# Side-chain swaps in a nanobody against a Gillisia protein

The starting design was a 121-residue nanobody (VHH) modelled against a putative signal transducing protein from Gillisia. It sat against a helix of the target and reached across to a neighbouring strand. All structures and outcomes here were predicted computationally, and none was checked by experiment.

Target sequence, possibly one domain of the protein: MNFITVFSTPNSFQIAIIRNLFDMEGIAYRIFDDVMNSAAGIAGLGNHGVRVQVSEDDYIKARYIIDKAEF

Starting design: EVQLVESGGGLVQPGGSLRLSCAASGRYSSLIAMGWFRQAPGKGRELVASISLGTGRTYYPDSVEGRFTISRDNAKRMVYLQMNSLRAEDTAVYYCAADSPYSYGYGYEYWGQGTQVTVSS

Here is the predicted structure of the unmutated complex.
């Protein structure tokens, strides 16, 4: 089962919203934040922040949910 | 780059059917999903069908569930929308759109020019 990025954002509020929406819909997801808390802190904006990934089978539904959230 | 061209729109009576086609050219293999959106006068653009190009998985909002069917032919670089049991409220410009992994969830990246569908007696 392949997971692909459905959304990427440095905004922690958006991540919290996405987690709640995906939990309500039963969508399995992975959250990747490659930037550790260091002197550079949230400088991980180079990766477009935090990546949210879902399975290929869930991508279409997850994409729709994100579009409806209107970030 | 990907280019999308819609066809198949027209005037049809309520209860009738139309089939829209979307021809894609360019870097088709980079696309992960395609969809059909519609926009009626004075309203926002709304999704009516989407399909994963890799898995064939589909999605429909409740307003068209059971009446519209999206399908794909990757070999011909075509996506189709079969619209049955058409109603006056289905009148809109219909747009084909394509999503790539590089959009990062910020909307569909590629759009066609649209094709008019009018349902009227």
């Amino acid at each position: 089962m392949n997971f692909i990025t459905v959304f990427s954002t440095p905004n922690s509020f958006q991540i919290a919203i996405i987690r709640n929406l995906f939990d309500m819909e039963g969508i399995a997801y992975r959250i990747f934040d490659d930037v550790m808390n260091s002197a550079a802190g949230i400088a991980g904006l180079g990766n477009h922040g935090v990546r949210v990934q879902v399975s290929e089978d869930d991508y279409i539904k997850a994409r729709y949910i994100i579009d409806k959230a209107e970030f | 780059e990907v280019q999308l061209v819609e066809s198949g729109g027209g005037l049809v009576q309520p209860g009738g059917s139309l089939r829209l086609s979307c021809a894609a050219s360019g870097r088709y293999s980079s696309l992960i999903a395609m969809g059909w959106f519609r926009q009626a006068p004075g309203k926002g653009r709304e999704l009516v069908a989407s399909i994963s190009l890799g898995t064939g998985r589909t999605y429909y909002p409740d307003s068209v569930e059971g009446r519209f069917t999206i399908s794909r032919d990757n070999a011909k670089r075509m996506v189709y929308l079969q619209m049955n049991s058409l109603r006056a409220e289905d009148t809109a410009v219909y747009y084909c759109a394509a999503d790539s992994p590089y959009s990062y969830g910020y909307g569909y990246e590629y759009w066609g020019q649209g094709t008019q569908v009018t349902v009227s007696s």

Residues are numbered sequentially along each chain, not by an antibody scheme. Along the helix, the binder's CDR2 loop placed Thr55 against target Glu56, Arg57 against target Asp57, Ser50 and Ser52 against target Ile60, and its own Tyr59 across target Ile60 and Tyr64. Framework Leu47 also met target Tyr64, while Ile32 in CDR1 rested on the target's Tyr59.

In CDR3, Asp99 formed a hydrogen bond with target Tyr59 and a salt bridge with target Arg63, which also bonded to the backbones of binder Gly105 and Gly107. At the strand, binder Tyr104 and Tyr106 hydrogen-bonded to the backbone of target Ser8. Each trial was compared with the parent sequence, meaning the best design up to that point.

Trial 1. Swapping serine 52 to phenylalanine in CDR2 and tyrosine 104 to asparagine in CDR3 appeared to compromise predicted binding. Ser52 had rested against target Ile60, and Tyr104 had paired its backbone with target Ser8 while contacting target His48. The variant could not be placed reliably on the target. Added bulk at 52 or the lost ring at 104 could have been responsible, and neither swap was kept.

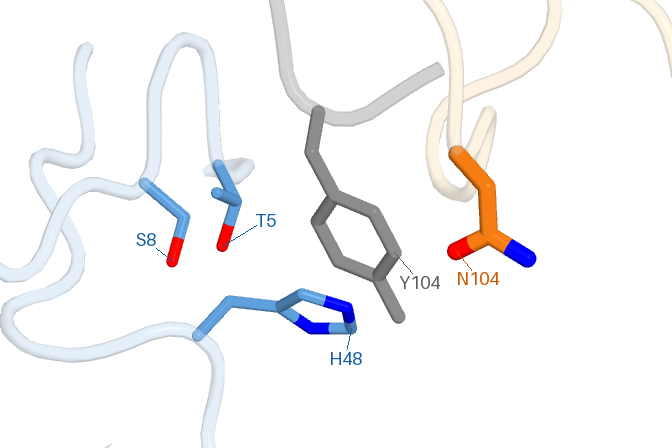
Tyrosine 104 to asparagine, overlaid on the earlier pose, with the old side chain gray, the new one orange and target Thr5, Ser8 and His48 blue. Each close-up shows one of several predicted models, with close polar atoms joined by dashes; the text counts only contacts that most of the models share.

Trial 2. A variant combining alanine 33 to leucine in CDR1 with tyrosine 106 to histidine in CDR3 was assessed, and the predicted verdict was beneficial. Ala33 had only grazed target Tyr59 and Ile60, whereas leucine settled against target Tyr59 and Arg63. His106 preserved the tyrosine's contact with target Phe7 and its hydrogen bond to the Ser8 backbone. Elsewhere in the binder, Ser52 eased off target Ile60, and Asp99 and Gly105 lost their hydrogen bonds to target Tyr59 and Arg63, respectively. Fuller nonpolar packing may have outweighed these losses, although neither swap was tested alone. Both entered the parent sequence.

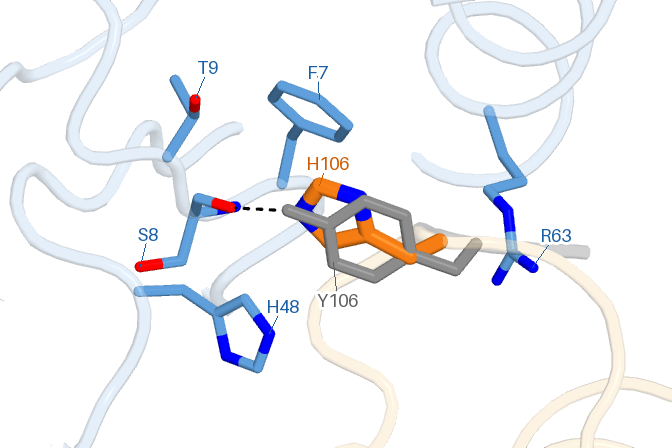
Tyrosine 106 to histidine, with target Phe7, Ser8, Thr9, His48 and Arg63.

Trial 3. The binder was altered by two swaps, leucine 33 to aspartate and histidine 106 back to tyrosine, and its predicted grip was greatly loosened. No dependable pose remained. Tyr106 had been compatible with target Phe7 and Ser8 in the starting design, so a plausible, though unisolated, cause was the cost of burying a charge where leucine had met target Tyr59 and Arg63. The parent sequence stood.

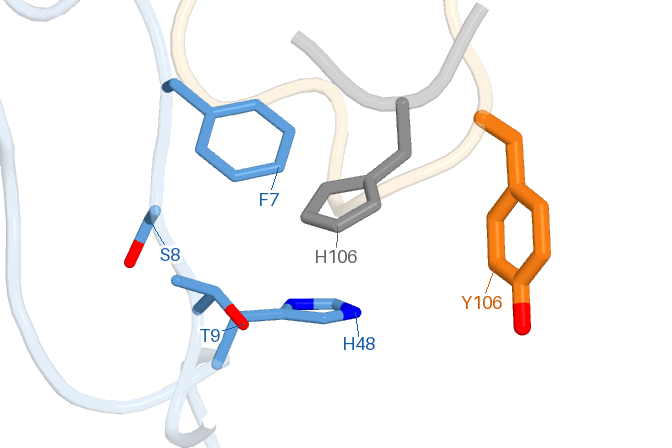
Histidine 106 to tyrosine, overlaid on the earlier pose, with target Phe7, Ser8, Thr9 and His48.

Trial 4. The computed annotation for tyrosine 104 to lysine was strongly affinity-reducing. The tyrosine had lain against target Ser8 and shared a backbone hydrogen bond with it, but the lysine variant had no trustworthy placement and was dropped. Lysine offers the same backbone groups, which suggested that the aromatic ring helped to seat or shape this part of CDR3.

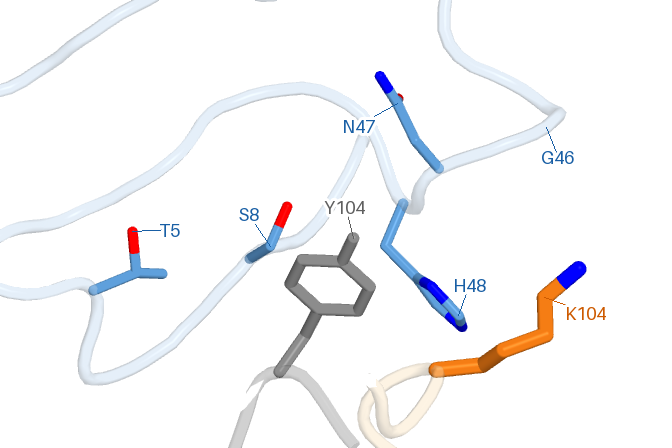
Tyrosine 104 to lysine, overlaid on the earlier pose, with target Thr5, Ser8, Gly46, Asn47 and His48.

Trial 5. In the prediction, glycine 107 to leucine in CDR3 appeared to compromise binding severely. The glycine backbone had hydrogen-bonded to target Arg63, and with leucine the binder's position became uncertain. Glycine allows turns and close approaches that other residues resist, and the loop may have needed that freedom. Gly107 was retained.

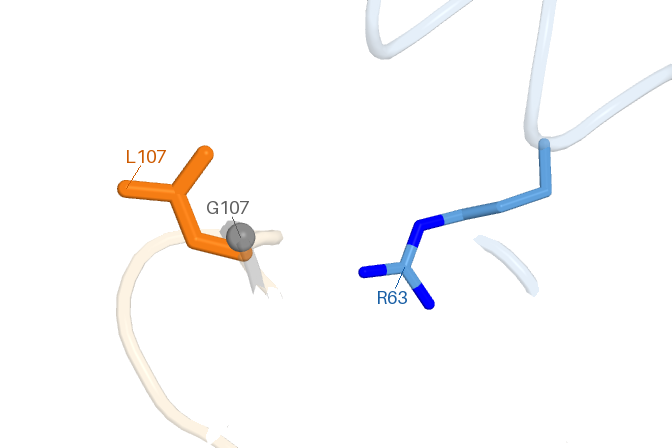
Glycine 107 to leucine, overlaid on the earlier pose, with target Arg63.

Trial 6. For tyrosine 108 to leucine in CDR3, the computed verdict was highly detrimental. The tyrosine had only brushed target Arg63 and Asp67, yet the variant yielded no credible complex and was discarded. Such light contacts did not explain so large a loss, though the ring may have supported the loop itself.

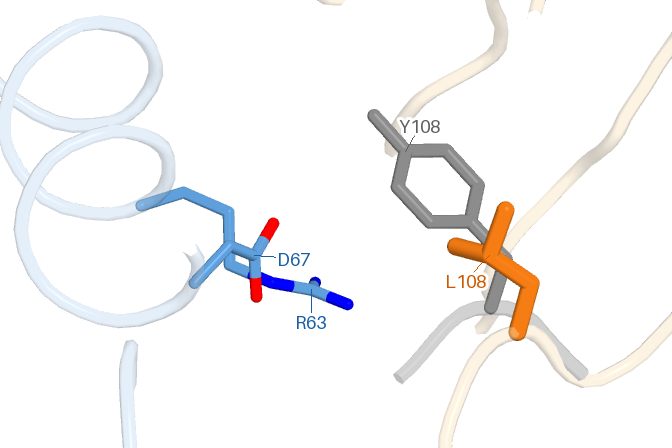
Tyrosine 108 to leucine, overlaid on the earlier pose, with target Arg63 and Asp67.

Trial 7. Swapping leucine 33 to phenylalanine loosened the binder's modelled grip sharply. Leucine had fitted against target Tyr59 and Arg63, whereas phenylalanine left the pose unresolved. Both are hydrophobic, so the larger, more rigid ring probably did not fit the available space. Leu33 stayed.

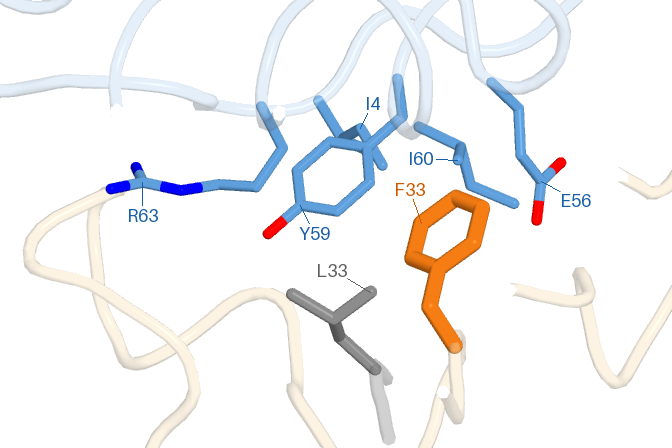
Leucine 33 to phenylalanine, with target Ile4, Glu56, Tyr59, Ile60 and Arg63.

Trial 8. Isoleucine 51 to leucine in CDR2, together with serine 103 to alanine in CDR3, was predicted to be strongly affinity-reducing. Ile51 had made only glancing contact with target Ile60, as had Ser103 with target Arg63, and the variant could not be positioned with confidence. The contacts did not account for this result or identify the responsible swap. Neither was carried forward.

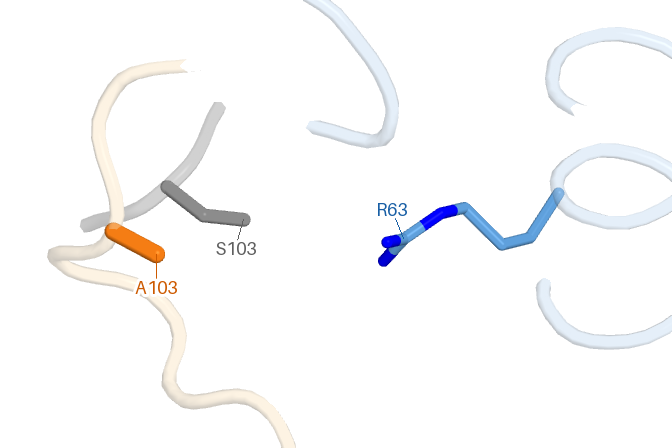
Serine 103 to alanine, overlaid on the earlier pose, with target Arg63.

Trial 9. Aspartate 99 to glutamate in CDR3 appeared to weaken predicted binding greatly. Asp99 had formed a salt bridge with target Arg63, and although glutamate kept the charge, no reliable pose emerged. Its extra methylene group may have displaced the carboxylate or crowded the loop. The parent sequence kept aspartate.

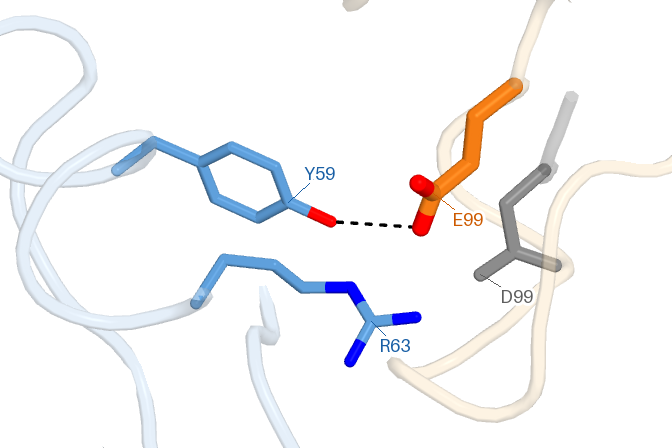
Aspartate 99 to glutamate, with target Tyr59 and Arg63.

Trial 10. Threonine 58 to valine and tyrosine 59 to leucine, both in CDR2, were assessed together, and the predicted verdict was beneficial. Position 58 only skimmed target Ile60 before and after. Leu59 covered target Ile60 and Tyr64 as the tyrosine had, though without its contact with target Lys61, and binder Leu33 now reached target Ile60 as well. A more compact hydrophobic side chain at 59 may have let the helix sit more snugly. Both swaps joined the parent sequence.

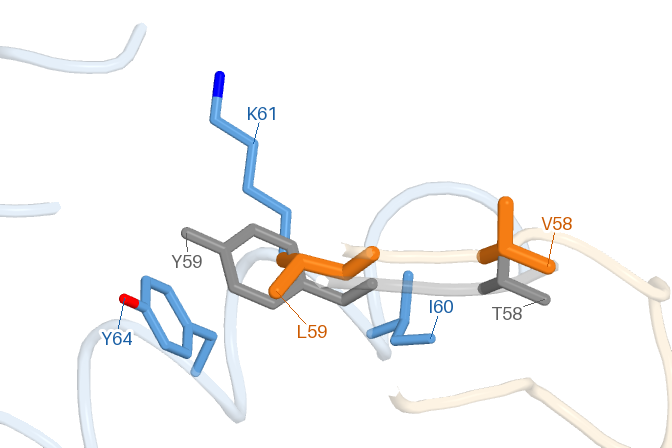
Tyrosine 59 to leucine and threonine 58 to valine, with target Ile60, Lys61 and Tyr64.

Trial 11. The binder was altered by swapping proline 101 to arginine in CDR3, and its predicted grip was tightened. Neither residue made a persistent contact with the target, so the contacts left the gain unexplained. Relief of proline's backbone constraint was one possibility. Arg101 was carried forward.

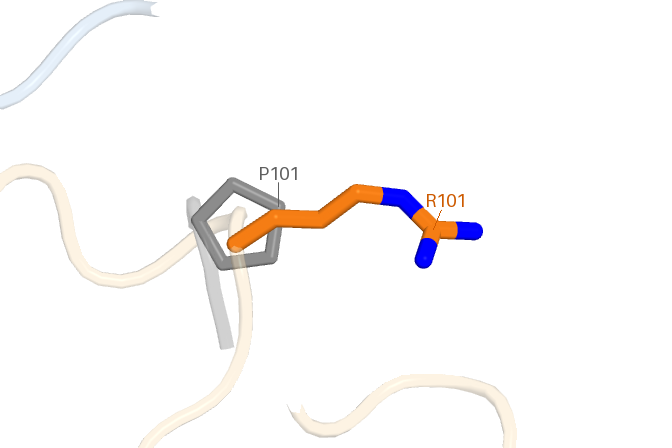
Proline 101 to arginine, with no target residue near enough to be drawn.

Trial 12. The computed annotation for arginine 57 to glycine in CDR2 was roughly affinity-neutral. Arginine had lain against target Asp57, forming a salt bridge with its side chain and a hydrogen bond with its backbone, whereas glycine merely grazed target Ile60. Polar contacts compete with water and immobilize a flexible side chain, which may be why these were worth little overall. The parent sequence kept Arg57.

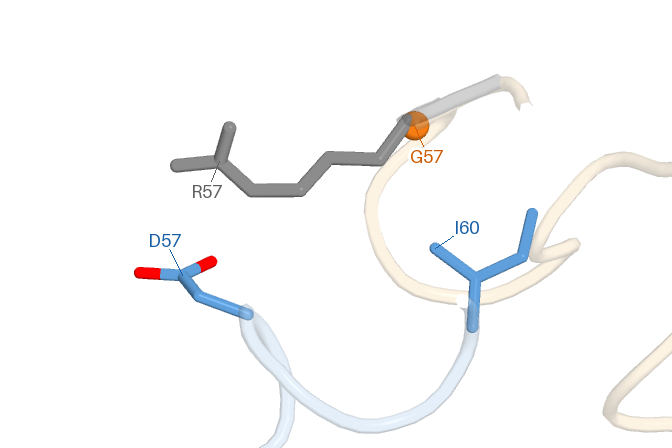
Arginine 57 to glycine, with target Asp57 and Ile60.

Trial 13. Returning valine 58 to threonine appeared to be about neutral for predicted binding. Both of these similarly shaped residues made only marginal contact with target Ile60. This pointed to Leu59 as the likelier source of the gain in trial 10. Val58 remained in the parent sequence.

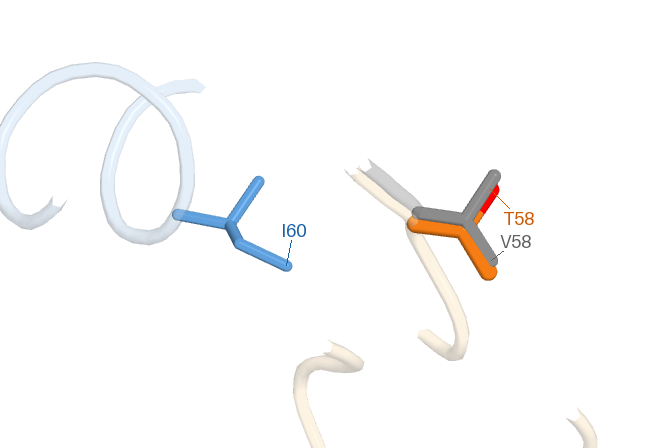
Valine 58 to threonine, with target Ile60.

Trial 14. For isoleucine 32 to leucine in CDR1 combined with leucine 59 to tyrosine in CDR2, the predicted verdict was highly detrimental. Leu32 rested on target Tyr59 just as isoleucine had. Binder Leu59, which by now contacted target Lys61 as well as Ile60 and Tyr64, gave way to a tyrosine that met only the latter two. That small difference hardly explained the size of the loss, and both swaps were set aside.

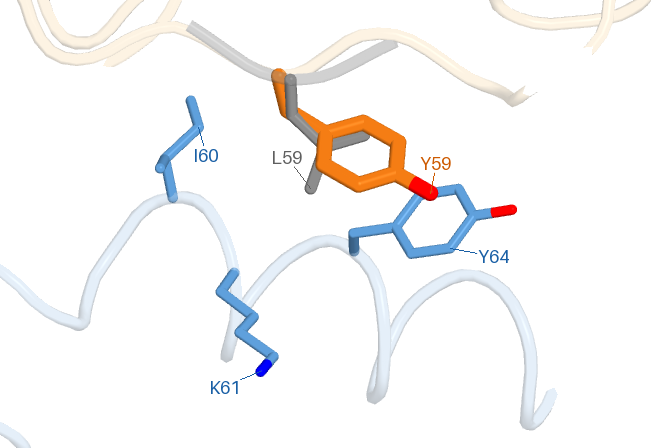
Leucine 59 to tyrosine, with target Ile60, Lys61 and Tyr64.

Trial 15. With leucine 59 to tyrosine as the only swap, the binder's modelled grip was greatly loosened. Both residues contacted target Ile60, Lys61 and Tyr64, so the difference presumably lay in how well each fitted that surface. This swap alone was thus enough for a large loss, leaving the effect of Leu32 in trial 14 unknown. Leu59 was retained.

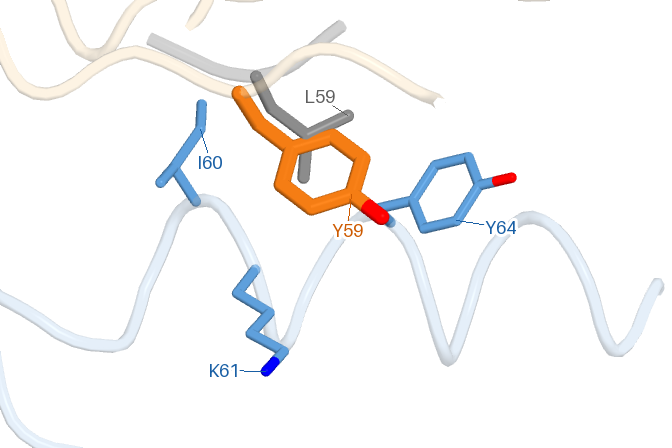
Leucine 59 to tyrosine as a single swap, with target Ile60, Lys61 and Tyr64.

Trial 16. Isoleucine 32 to valine with leucine 59 to alanine was computed to be strongly affinity-reducing. The binder moved on the target: position 32 left target Tyr59 for Lys68, and position 59 left target Ile60, Lys61 and Tyr64 for Arg63. Binder Ser50 and Thr55 came away from target Ile60 and Glu56, and binder Arg57 lost its salt bridge. Shrinking two hydrophobic side chains at once may have left too little to hold the helix in register. The parent sequence was unchanged.

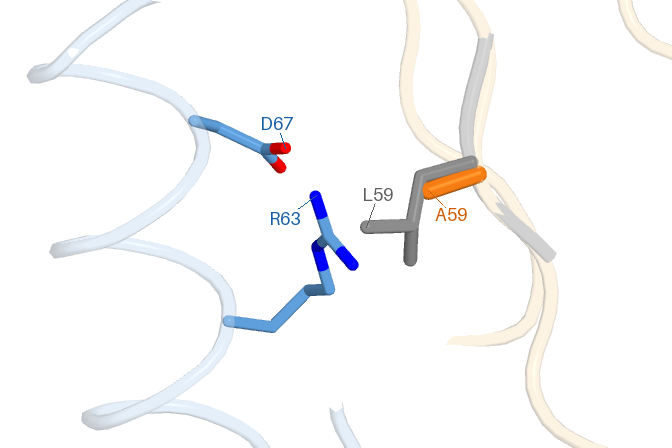
Leucine 59 to alanine, with the old binder overlaid on the new pose beside target Arg63 and Asp67.

Trial 17. Threonine 55 to arginine and leucine 59 to tryptophan, both in CDR2, appeared to compromise predicted binding severely. Thr55 had rested on target Glu56, and Leu59 on target Ile60, Lys61 and Tyr64. Arginine could in principle have paired with that glutamate, but no convincing complex was obtained. A poor fit for tryptophan would agree with the tyrosine result at 59, although the two swaps were not separated. Neither was kept.

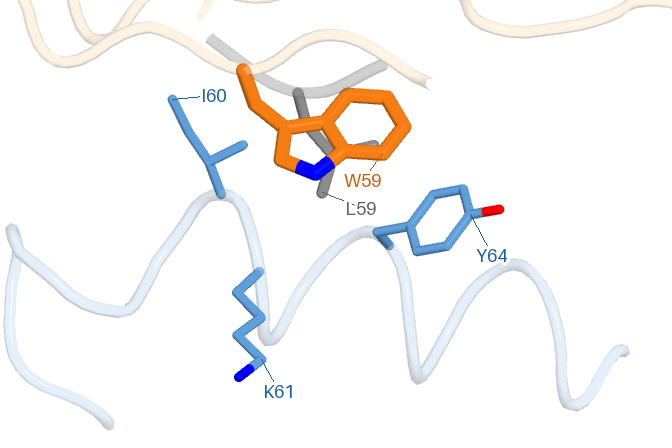
Leucine 59 to tryptophan, with target Ile60, Lys61 and Tyr64.

Trial 18. Serine 52 to glycine in CDR2 was assessed, and the computed verdict was beneficial. Both residues only brushed target Ile60, and the contacts changed elsewhere. Binder Ile32 reached target Ile4, and Asp99 settled against target Tyr59 and regained its hydrogen bond there. Meanwhile, binder Tyr104 lost its contacts with target Thr5 and Ser8, including the backbone hydrogen bond. Removing the side chain may have permitted a small adjustment that favored the helix at some cost along the strand. Gly52 entered the parent sequence.

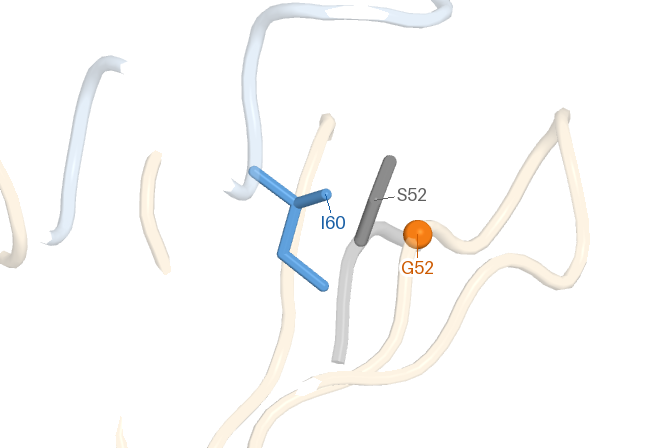
Serine 52 to glycine, with target Ile60.

Trial 19. The binder was altered by arginine 57 to lysine in CDR2 and glycine 105 to isoleucine in CDR3, and its predicted grip was much loosened. Lysine still touched target Asp57 but lacked the hydrogen bond to its backbone. Gly105 had again been bonding to target Arg63, whereas isoleucine made no lasting contact. The binder shifted, breaking the Ile32 contact with target Ile4 and both the Leu33 contact and the Asp99 hydrogen bond with target Tyr59. New contacts from binder Leu59, Pro61 and the Arg101 backbone to target Lys61, Tyr64 and Tyr59, respectively, did not compensate. Since position 57 had tolerated glycine, bulk at 105 was the likelier cause, though it was not tested alone. Both swaps were dropped.

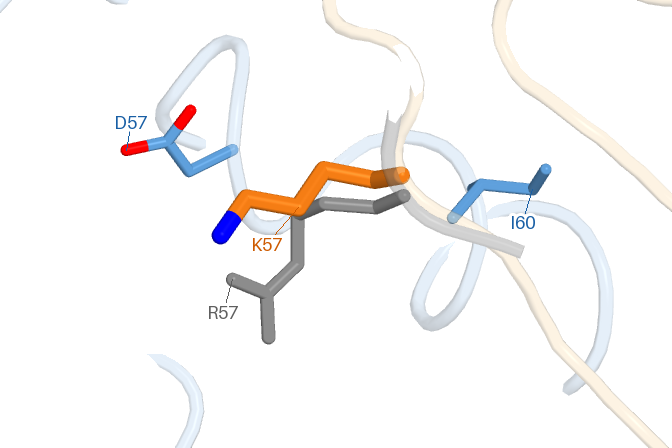
Arginine 57 to lysine, with target Asp57 and Ile60.

The best design overall came from trial 18. It carried alanine 33 to leucine, serine 52 to glycine, threonine 58 to valine, tyrosine 59 to leucine, proline 101 to arginine and tyrosine 106 to histidine. Its interface was modelled with confidence, and it was predicted to bind far better than the starting design.

Final design: EVQLVESGGGLVQPGGSLRLSCAASGRYSSLILMGWFRQAPGKGRELVASIGLGTGRVLYPDSVEGRFTISRDNAKRMVYLQMNSLRAEDTAVYYCAADSRYSYGHGYEYWGQGTQVTVSS

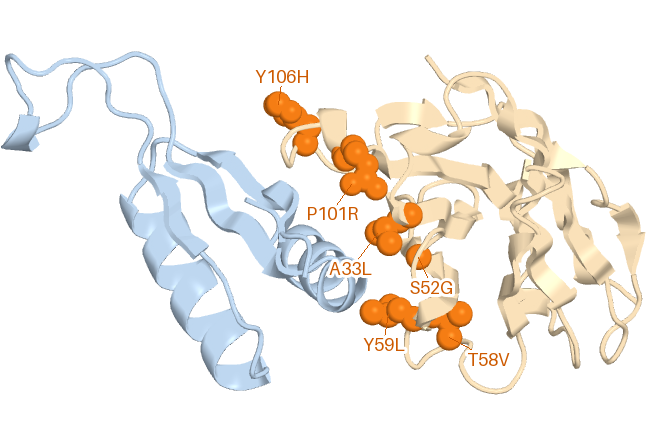
The whole final complex, with the target pale blue, the binder pale orange and the side chains that differ from the start shown as orange spheres.

Against this target, the predictions favored medium-sized aliphatic side chains on the helix face formed by Tyr59, Ile60, Arg63 and Tyr64. Binder Ile32 covered target Ile4 and Tyr59, Leu33 lay against target Tyr59, Ile60 and Arg63, and Leu59 spanned target Ile60 and Tyr64, with binder Leu47 and Ser50 alongside. Glycine was preferred to serine at binder position 52. In CDR3, the predictions favored the short aspartate at 99, which bonded to target Tyr59, and tyrosine at 108, which ended up against target Arg63. They also supported glycine at 107 and probably 105, arginine over proline at 101, and tyrosine over lysine at 104, although Tyr104 later gave up its strand contacts.

Binder positions 57 and 58 tolerated the single swaps tried, even when a salt bridge was lost. The predictions argued against aromatic rings at 33 and 59, a longer acid at 99, and leucine at 107 or 108. On the weaker evidence of paired swaps, they also disfavored a negative charge at 33, bulk at 52 or 105, changing 51 and 103 together, and shrinking 32 and 59 together.